# An antibody Fv against a Phenylobacterium NUDIX hydrolase

The target is a putative NUDIX family NTP pyrophosphohydrolase from Phenylobacterium.

Target sequence: MSAGKASSGANAGSAGLLVYRRRLDGPQVLLVHPGGPFWRGKELRAWSFPKGRIRQWEQPLAAARREFGEETGLEVDGPFLPLSPVRRSGGGLTFCWMTEADLDLSKARSNTFELMDRRGAPRSLPEIDAYEYCDAELALARIHKSLLPVLDEALRHLGVGPGRPVSGT

Starting Fv: VH: EVQLVESGAEVVKPGASVKMSCKASGYTFTKHSIHWIKQTPGQGLEWIGAIFPKNGKTSYTQKFKVKATLTSDKSSSTAYMQLSSLTSEDSAVYFCARNWNRLTGEIAYWGQGTSVTVSS VL: DIVMTQSPASLTVSLGQRATISCRASKSLSDTGSDDVHWYQQRPGQPPKLLIYLDYLLNSGVPARFNGSGSGTDFTLNIHPVEEEDAATYYCQHYSGGPVTFGSGTKLEIK

This is the structural model for those sequences.
Amino acid sequence: MSAGKASSGANAGSAGLLVYRRRLDGPQVLLVHPGGPFWRGKELRAWSFPKGRIRQWEQPLAAARREFGEETGLEVDGPFLPLSPVRRSGGGLTFCWMTEADLDLSKARSNTFELMDRRGAPRSLPEIDAYEYCDAELALARIHKSLLPVLDEALRHLGVGPGRPVSGT
Amino acid sequence: EVQLVESGAEVVKPGASVKMSCKASGYTFTKHSIHWIKQTPGQGLEWIGAIFPKNGKTSYTQKFKVKATLTSDKSSSTAYMQLSSLTSEDSAVYFCARNWNRLTGEIAYWGQGTSVTVSS
Amino acid sequence: DIVMTQSPASLTVSLGQRATISCRASKSLSDTGSDDVHWYQQRPGQPPKLLIYLDYLLNSGVPARFNGSGSGTDFTLNIHPVEEEDAATYYCQHYSGGPVTFGSGTKLEIK
């Protein structure tokens, strides 16, 4: 049911922010689980990093930071390293950055969305119902497949991957 | 660098047993399972089983539960596979291997293979 | 138990052309909670080498002419353009939390 209205200007997909922290056992990346009944109980290939639609005339990094704030209630200050954009299945690109922060997830709070119940009354649900720093193995198992290239690139920046001789030989 | 170095080729008689080894280096041996894979000409790759060295727990494909015995020695970082009651159908190359990600199971590291020839 | 069936069993491709290798699962991998497929290259006399993991992520050192895709029951490895060094046998693989399942294999020859 699209409105059929053509967008003008530089409308461009989505933007997101992959936050990581370092631990003795290796890096951990912050993943989030979508709220609502469709995703309830789905763990593998269901998680994401905070991301959302870029607004008209909004710079992609500004959108990534805004969406992060809206979905987590937390702030990060950079520096931000750009990652290669990924193509969405519905068209358009997701622009991504990574940054290091060790956030207190007990203070995370999600924005909400509305769903109508069977009686037609609105019900407000969190967009994000869980937050977790995941090690690389868990992150690669949990993240939505469309975001795997972004996560893989981030992990390579952090020196994590299966095939590589770290020392060369 | 993760390395898996397997023991040398074996020529054995039907009915005998053979025990091959896989020495691991470049990582903490007890943190990852060692997998064993059989390859025969024309039949491709066949998973035999795996051992988790931390606690010695094993898992096998049903076909190999009697044929193969997997063990490991933490002090030498070495995994072993013994094949019993050998027949000509056991003639194959046997690889030890290690996954990278336990949860998604890609087998990133492979030994060179141990050739076993069962001949009368 | 999931069976991974590859097709074709062998193919011959001219240098510079496209090779397409299919891997079909006996049931939808989406139903297993893990729908990831990995691909291996094995040259004669060598152990297999991890080529692609998680359907389409290239392992370190693997050239961009290799491309993986698929979901559900149908997964594909494409090689374009094919080069002489690509002559090998290719295997898909799935892992369901316990047993490791390899595909039947596809031998690629270059003419």

The site combines helical residues between E137 and R156, a loop carrying L44 and R45, and a C-terminal loop from V160 to V166. It offers nonpolar surface at L140, A141, L148, P149 and P162, alongside charged groups such as R45, E137 and K145.

Binder residues carry H: or L: for the heavy or light chain, target residues have no prefix, and numbering is sequential along each chain. Every gain, loss or lack of change described here is a computational estimate, as is every structure.

## CDR-H3 and the C-terminal loop

The first mutant, H:W100Y, is predicted to be strongly deleterious. In the starting design, the tryptophan lies against L140, V160, G161 and P162 and hydrogen bonds to the G161 backbone. Tyrosine keeps that bond and still meets G161 and P162, but loses L140 and V160. Its smaller ring probably cannot span both helix and loop. The starting Fv remains the working design.

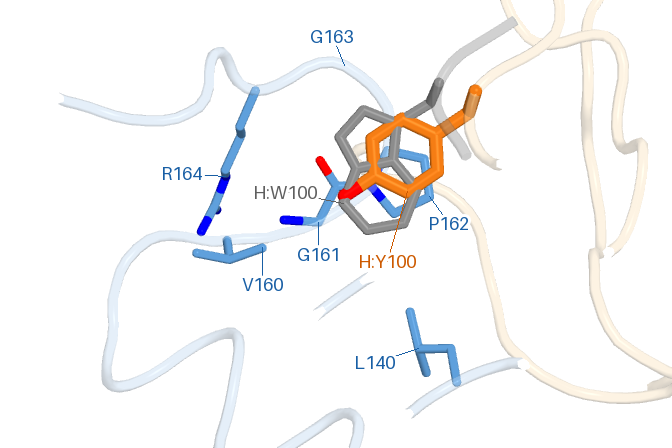
H:W100Y, with the old side chain in gray, the new one in orange, and target residues L140 and V160 to R164 in blue. Each close-up shows one of several predicted models, with close polar atoms joined by dashes; the discussion ignores those that don't recur across predictions.

H:W100M also ranks far lower and is set aside. Methionine cannot be placed reliably, so there are no new contacts to compare with the old. A flexible chain may be a poor substitute for the broad, rigid indole.

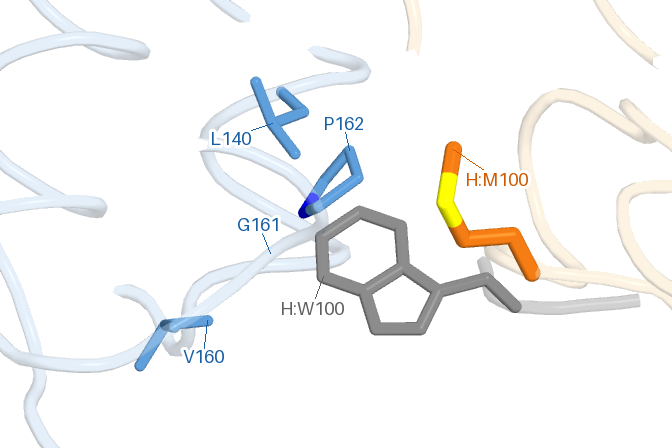
H:W100M beside target L140, V160, G161 and P162.

## Light-chain contacts with the target loops

With L:S60Q, predicted binding is essentially unchanged. This CDR-L2 position trades serine's contact with R164 for glutamine's with G163, apparently an even exchange. Serine stays.

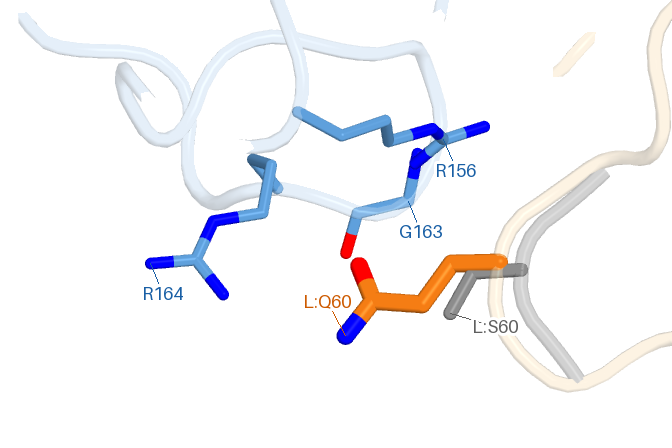
L:S60Q with target R156, G163 and R164.

L:D36W, in CDR-L1, is predicted to be beneficial. Aspartate forms salt bridges with R45 and K145, whereas tryptophan rests against R45 and A141. The neighboring acids adjust: L:D35 gives up its bonds to K145 for a backbone hydrogen bond with R45, while L:D55 gains a salt bridge to R45 and closer contact with K145. The ring plausibly adds buried surface while L:D55 balances the positive charges. This mutant becomes the working design.

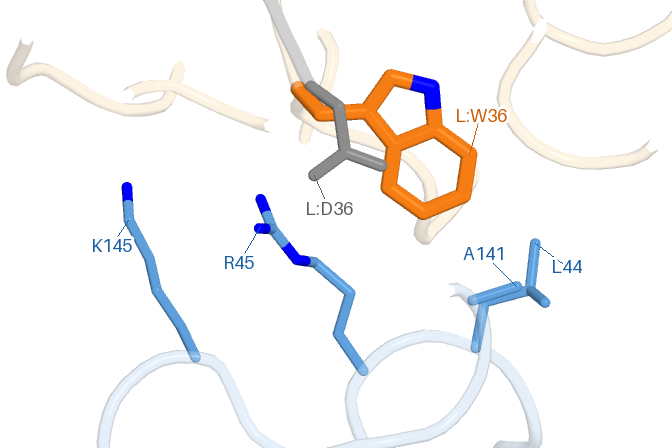
L:D36W among target L44, R45, A141 and K145.

L:T32D is predicted to be neutral and is not kept. Both threonine and aspartate only graze L44, which suggests a peripheral position. L:D55 loses its close fit against K145 at no evident cost.

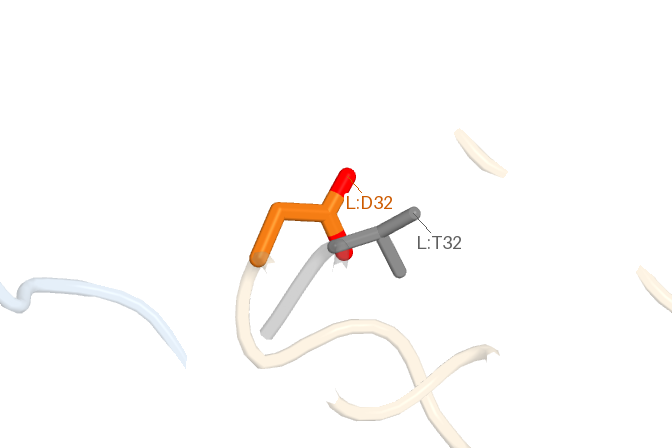
L:T32D, with no target residue near enough to draw.

## CDR-H3 around P162

H:W100M, now made alongside the retained L:W36, is predicted to diminish binding. Of the tryptophan's partners, methionine reaches only P162. Elsewhere, P162 loses its backbone hydrogen bond from H:Y109 and its contact with L:L50, so the indole may help hold the target loop in place for other residues. The working design keeps tryptophan.

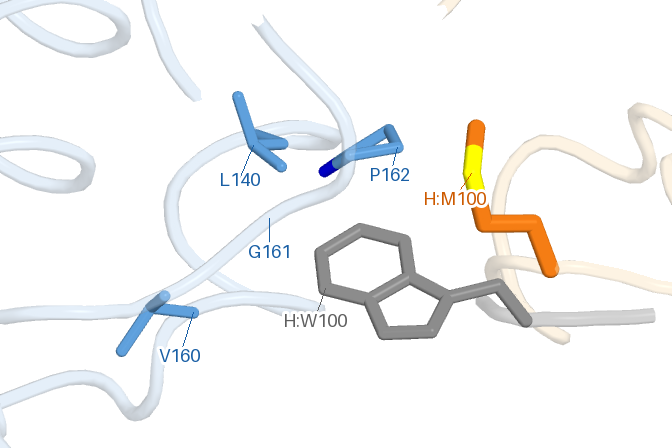
H:W100M with target L140 and V160 to P162.

The H:Y109W swap is predicted to be tolerated, with no clear gain, and is left out. Tyrosine hydrogen bonds to the P162 backbone, while tryptophan merely brushes that residue. This bond seems to contribute little by itself.

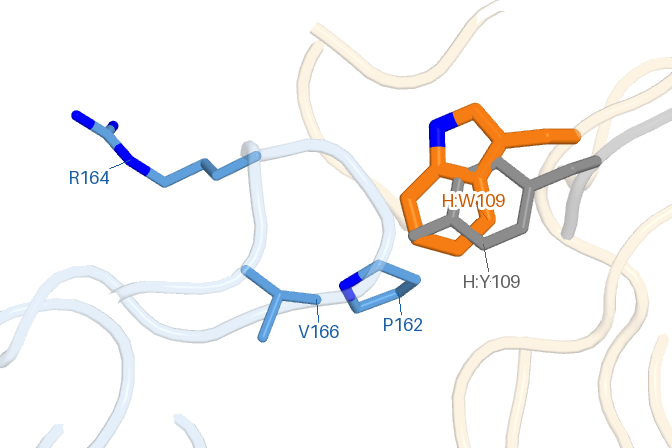
H:Y109W near target P162, R164 and V166.

## CDR-L2 and CDR-H3 on the helical surface

Predicted binding is sharply reduced by L:D55E/L:Y56D/L:L58F. L:E55 preserves the salt bridges to R45 and K145, and L:F58 preserves the backbone hydrogen bond to R156. L:D56, however, has no stable partner, whereas tyrosine covers K145, L148 and P149 and bonds to the K145 backbone. R45 also gains a backbone hydrogen bond from L:D31 and loses a salt bridge with L:D35. Uncovering the nonpolar patch is a likely cause, though the swaps are not tested separately. None is kept.

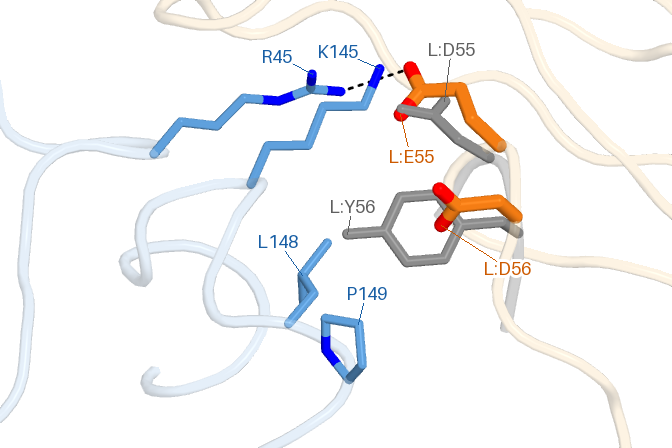
L:D55E and L:Y56D with target R45, K145, L148 and P149.

H:W100Y/H:N101L/L:Y56I is predicted to be severely damaging and is dropped. The original residues engage L140 and the C-terminal loop, E137, and the patch around L148, respectively. Their replacements have no dependable modelled position, so contacts cannot explain the result. H:W100Y is costly alone in the starting design and may suffice here, which leaves the other swaps unjudged.

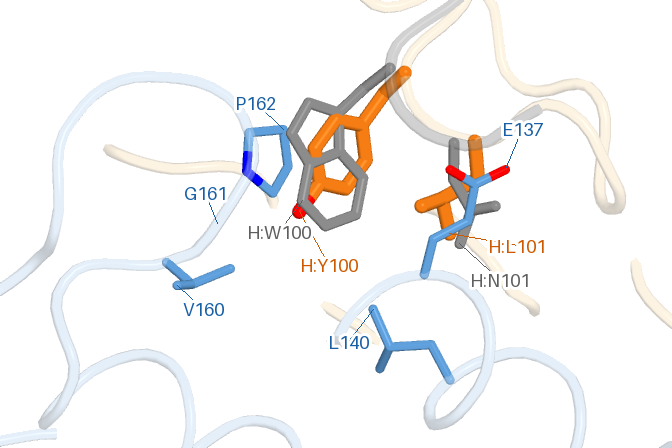
H:W100Y and H:N101L with target E137, L140 and V160 to P162.

L:L54D ranks far below the working design. Leucine sits against L140 and L148, and aspartate leaves both to form a salt bridge with R45. The contacts of H:Y109 and L:L50 with P162 disappear too. An added ion pair apparently cannot repay the lost hydrophobic contact and the cost of putting a charge near nonpolar surface. Leucine stays.

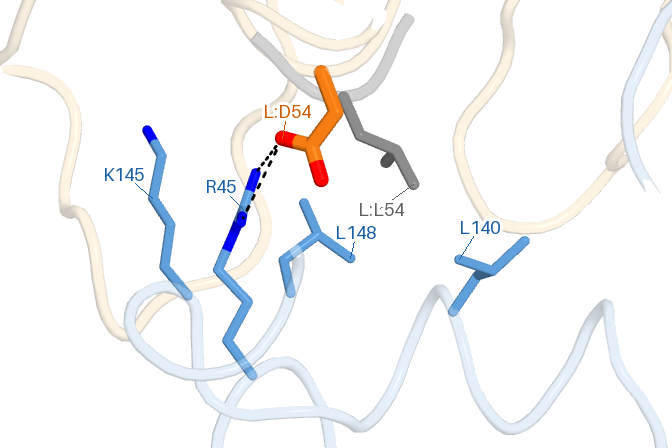
L:L54D amid target R45, L140, K145 and L148.

## Both chains across helices and loops

H:W100V/L:D35E/L:Y53W is predicted to diminish binding greatly and is not carried forward. Valine touches only P162, giving up L140, V160 and G161. L:E35 keeps the backbone hydrogen bond to R45 but loses the salt bridge. In the framework, L:W53 lies against L140, D152 and P162, without tyrosine's hydrogen bond to D152. The H:Y109 bond to P162 and the L:S60 contact with G163 also go. The decline fits the other swaps of H:W100, although any of these changes could contribute.

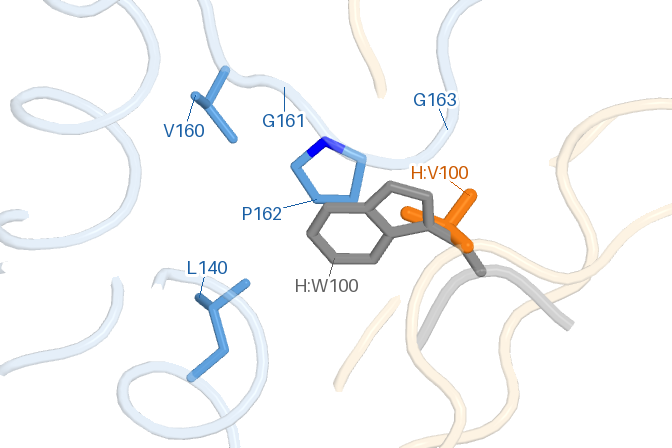
H:W100V with target L140 and V160 to G163.

H:R102K/H:L103I/L:S60W is predicted to boost binding. Where arginine hardly reaches E137, H:K102 makes a salt bridge and a backbone hydrogen bond. H:I103 keeps leucine's contacts with L138 and A141. L:W60 stretches along G163, R164 and P165, where serine in the working design meets only G163. Meanwhile, L:D35 regains its bonds to K145, both L:D35 and L:D55 lose salt bridges to R45, and L:D55 fits less closely against K145. Better pairing with E137 and wider coverage of the loop are both plausible sources of the gain. All three swaps enter the working design.

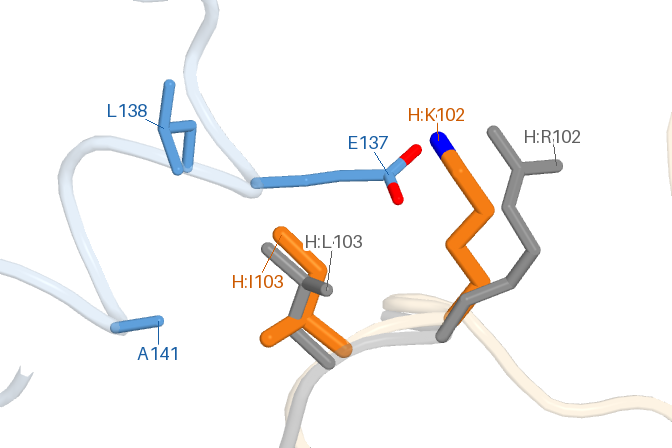
H:R102K and H:L103I beside target E137, L138 and A141.

H:W100F/L:D35N/L:W36E ranks lower. Phenylalanine holds V160, G161 and P162 but misses L140. L:N35 loses aspartate's bonds to K145, and L:E36 replaces the ring's contacts with L44, R45 and A141 with a salt bridge to R45. H:A108 and H:Y109 move against P162 and L:D55 against K145, while H:K102 loses its backbone bond to E137 and L:Y56 leaves L148. Removing both indoles probably sacrifices useful nonpolar contact, but no single swap can be blamed. The working design stands.

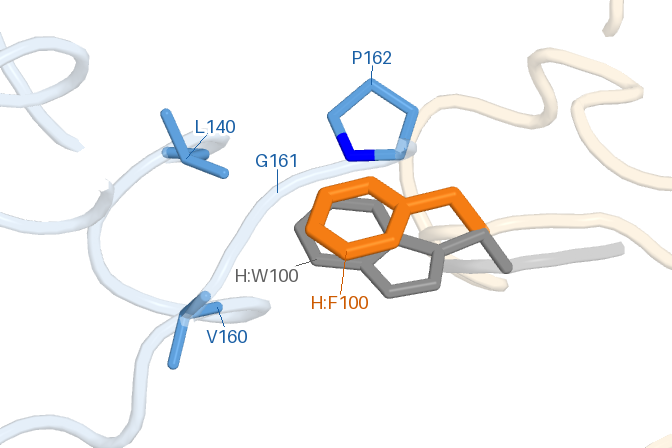
H:W100F with target L140, V160, G161 and P162.

## CDR-L1 and CDR-L2 near L44 and K145

L:S30P/L:T32D/L:Y56L is predicted to be advantageous. Neither serine nor proline at light-chain position 30 makes lasting contact, and L:D32 only skims L44. L:L56 gives up tyrosine's hydrogen bond to the K145 backbone but nestles against K145 as well as L148 and P149. L:D55 recovers its salt bridge to R45 and its fit against K145, as L:D35 releases K145. Since L:T32D alone is neutral in an earlier background, leucine's fit or proline's stiffening of CDR-L1 seems the likelier explanation, though neither is isolated. These swaps are carried forward.

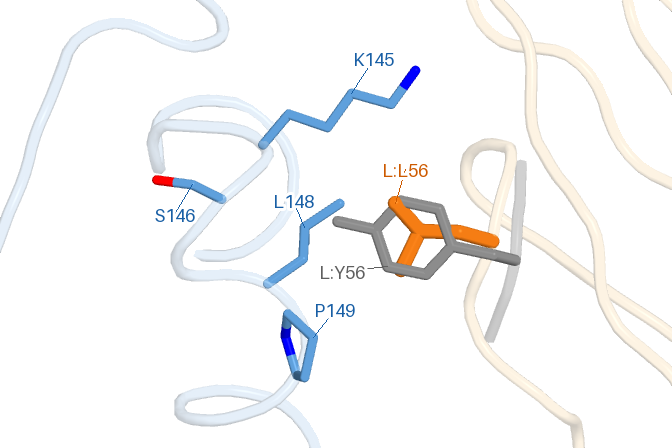
L:Y56L against target K145, S146, L148 and P149.

## The whole interface

This last working design is the best overall. It ranks far higher than the start, and its interface is predicted with confidence. It carries H:R102K/H:L103I and L:S30P/L:T32D/L:D36W/L:Y56L/L:S60W.

Final Fv: VH: EVQLVESGAEVVKPGASVKMSCKASGYTFTKHSIHWIKQTPGQGLEWIGAIFPKNGKTSYTQKFKVKATLTSDKSSSTAYMQLSSLTSEDSAVYFCARNWNKITGEIAYWGQGTSVTVSS VL: DIVMTQSPASLTVSLGQRATISCRASKSLPDDGSDWVHWYQQRPGQPPKLLIYLDLLLNWGVPARFNGSGSGTDFTLNIHPVEEEDAATYYCQHYSGGPVTFGSGTKLEIK

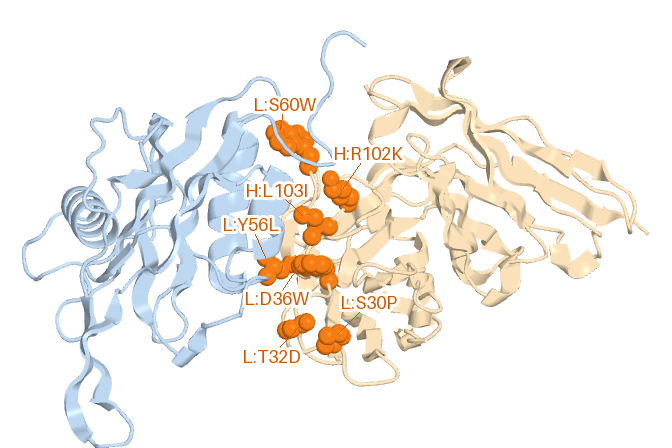
The final complex, with the target in pale blue, the binder in pale orange, and side chains that differ from the start as orange spheres.

The predictions favor a hydrophobic center, with tryptophan at H:100 bridging L140 and the V160 to P162 loop, and leucine at L:54 covering L140 and L148. Beside it they prefer tryptophan to aspartate at L:36, against R45 and A141, with an acid nearby at L:55 to pair with R45 and K145. Support for lysine at H:102 facing E137, tryptophan at L:60 along G163 to P165, and leucine at L:56 over L148 and P149 comes only from combined swaps. Positions L:32 and H:109 are indifferent to the single swaps tried.

The predictions disfavor smaller side chains at H:100 and a negative charge at L:54, and probably at L:56 too. Even near this target's basic residues, they favor keeping nonpolar contact over trading it for a salt bridge.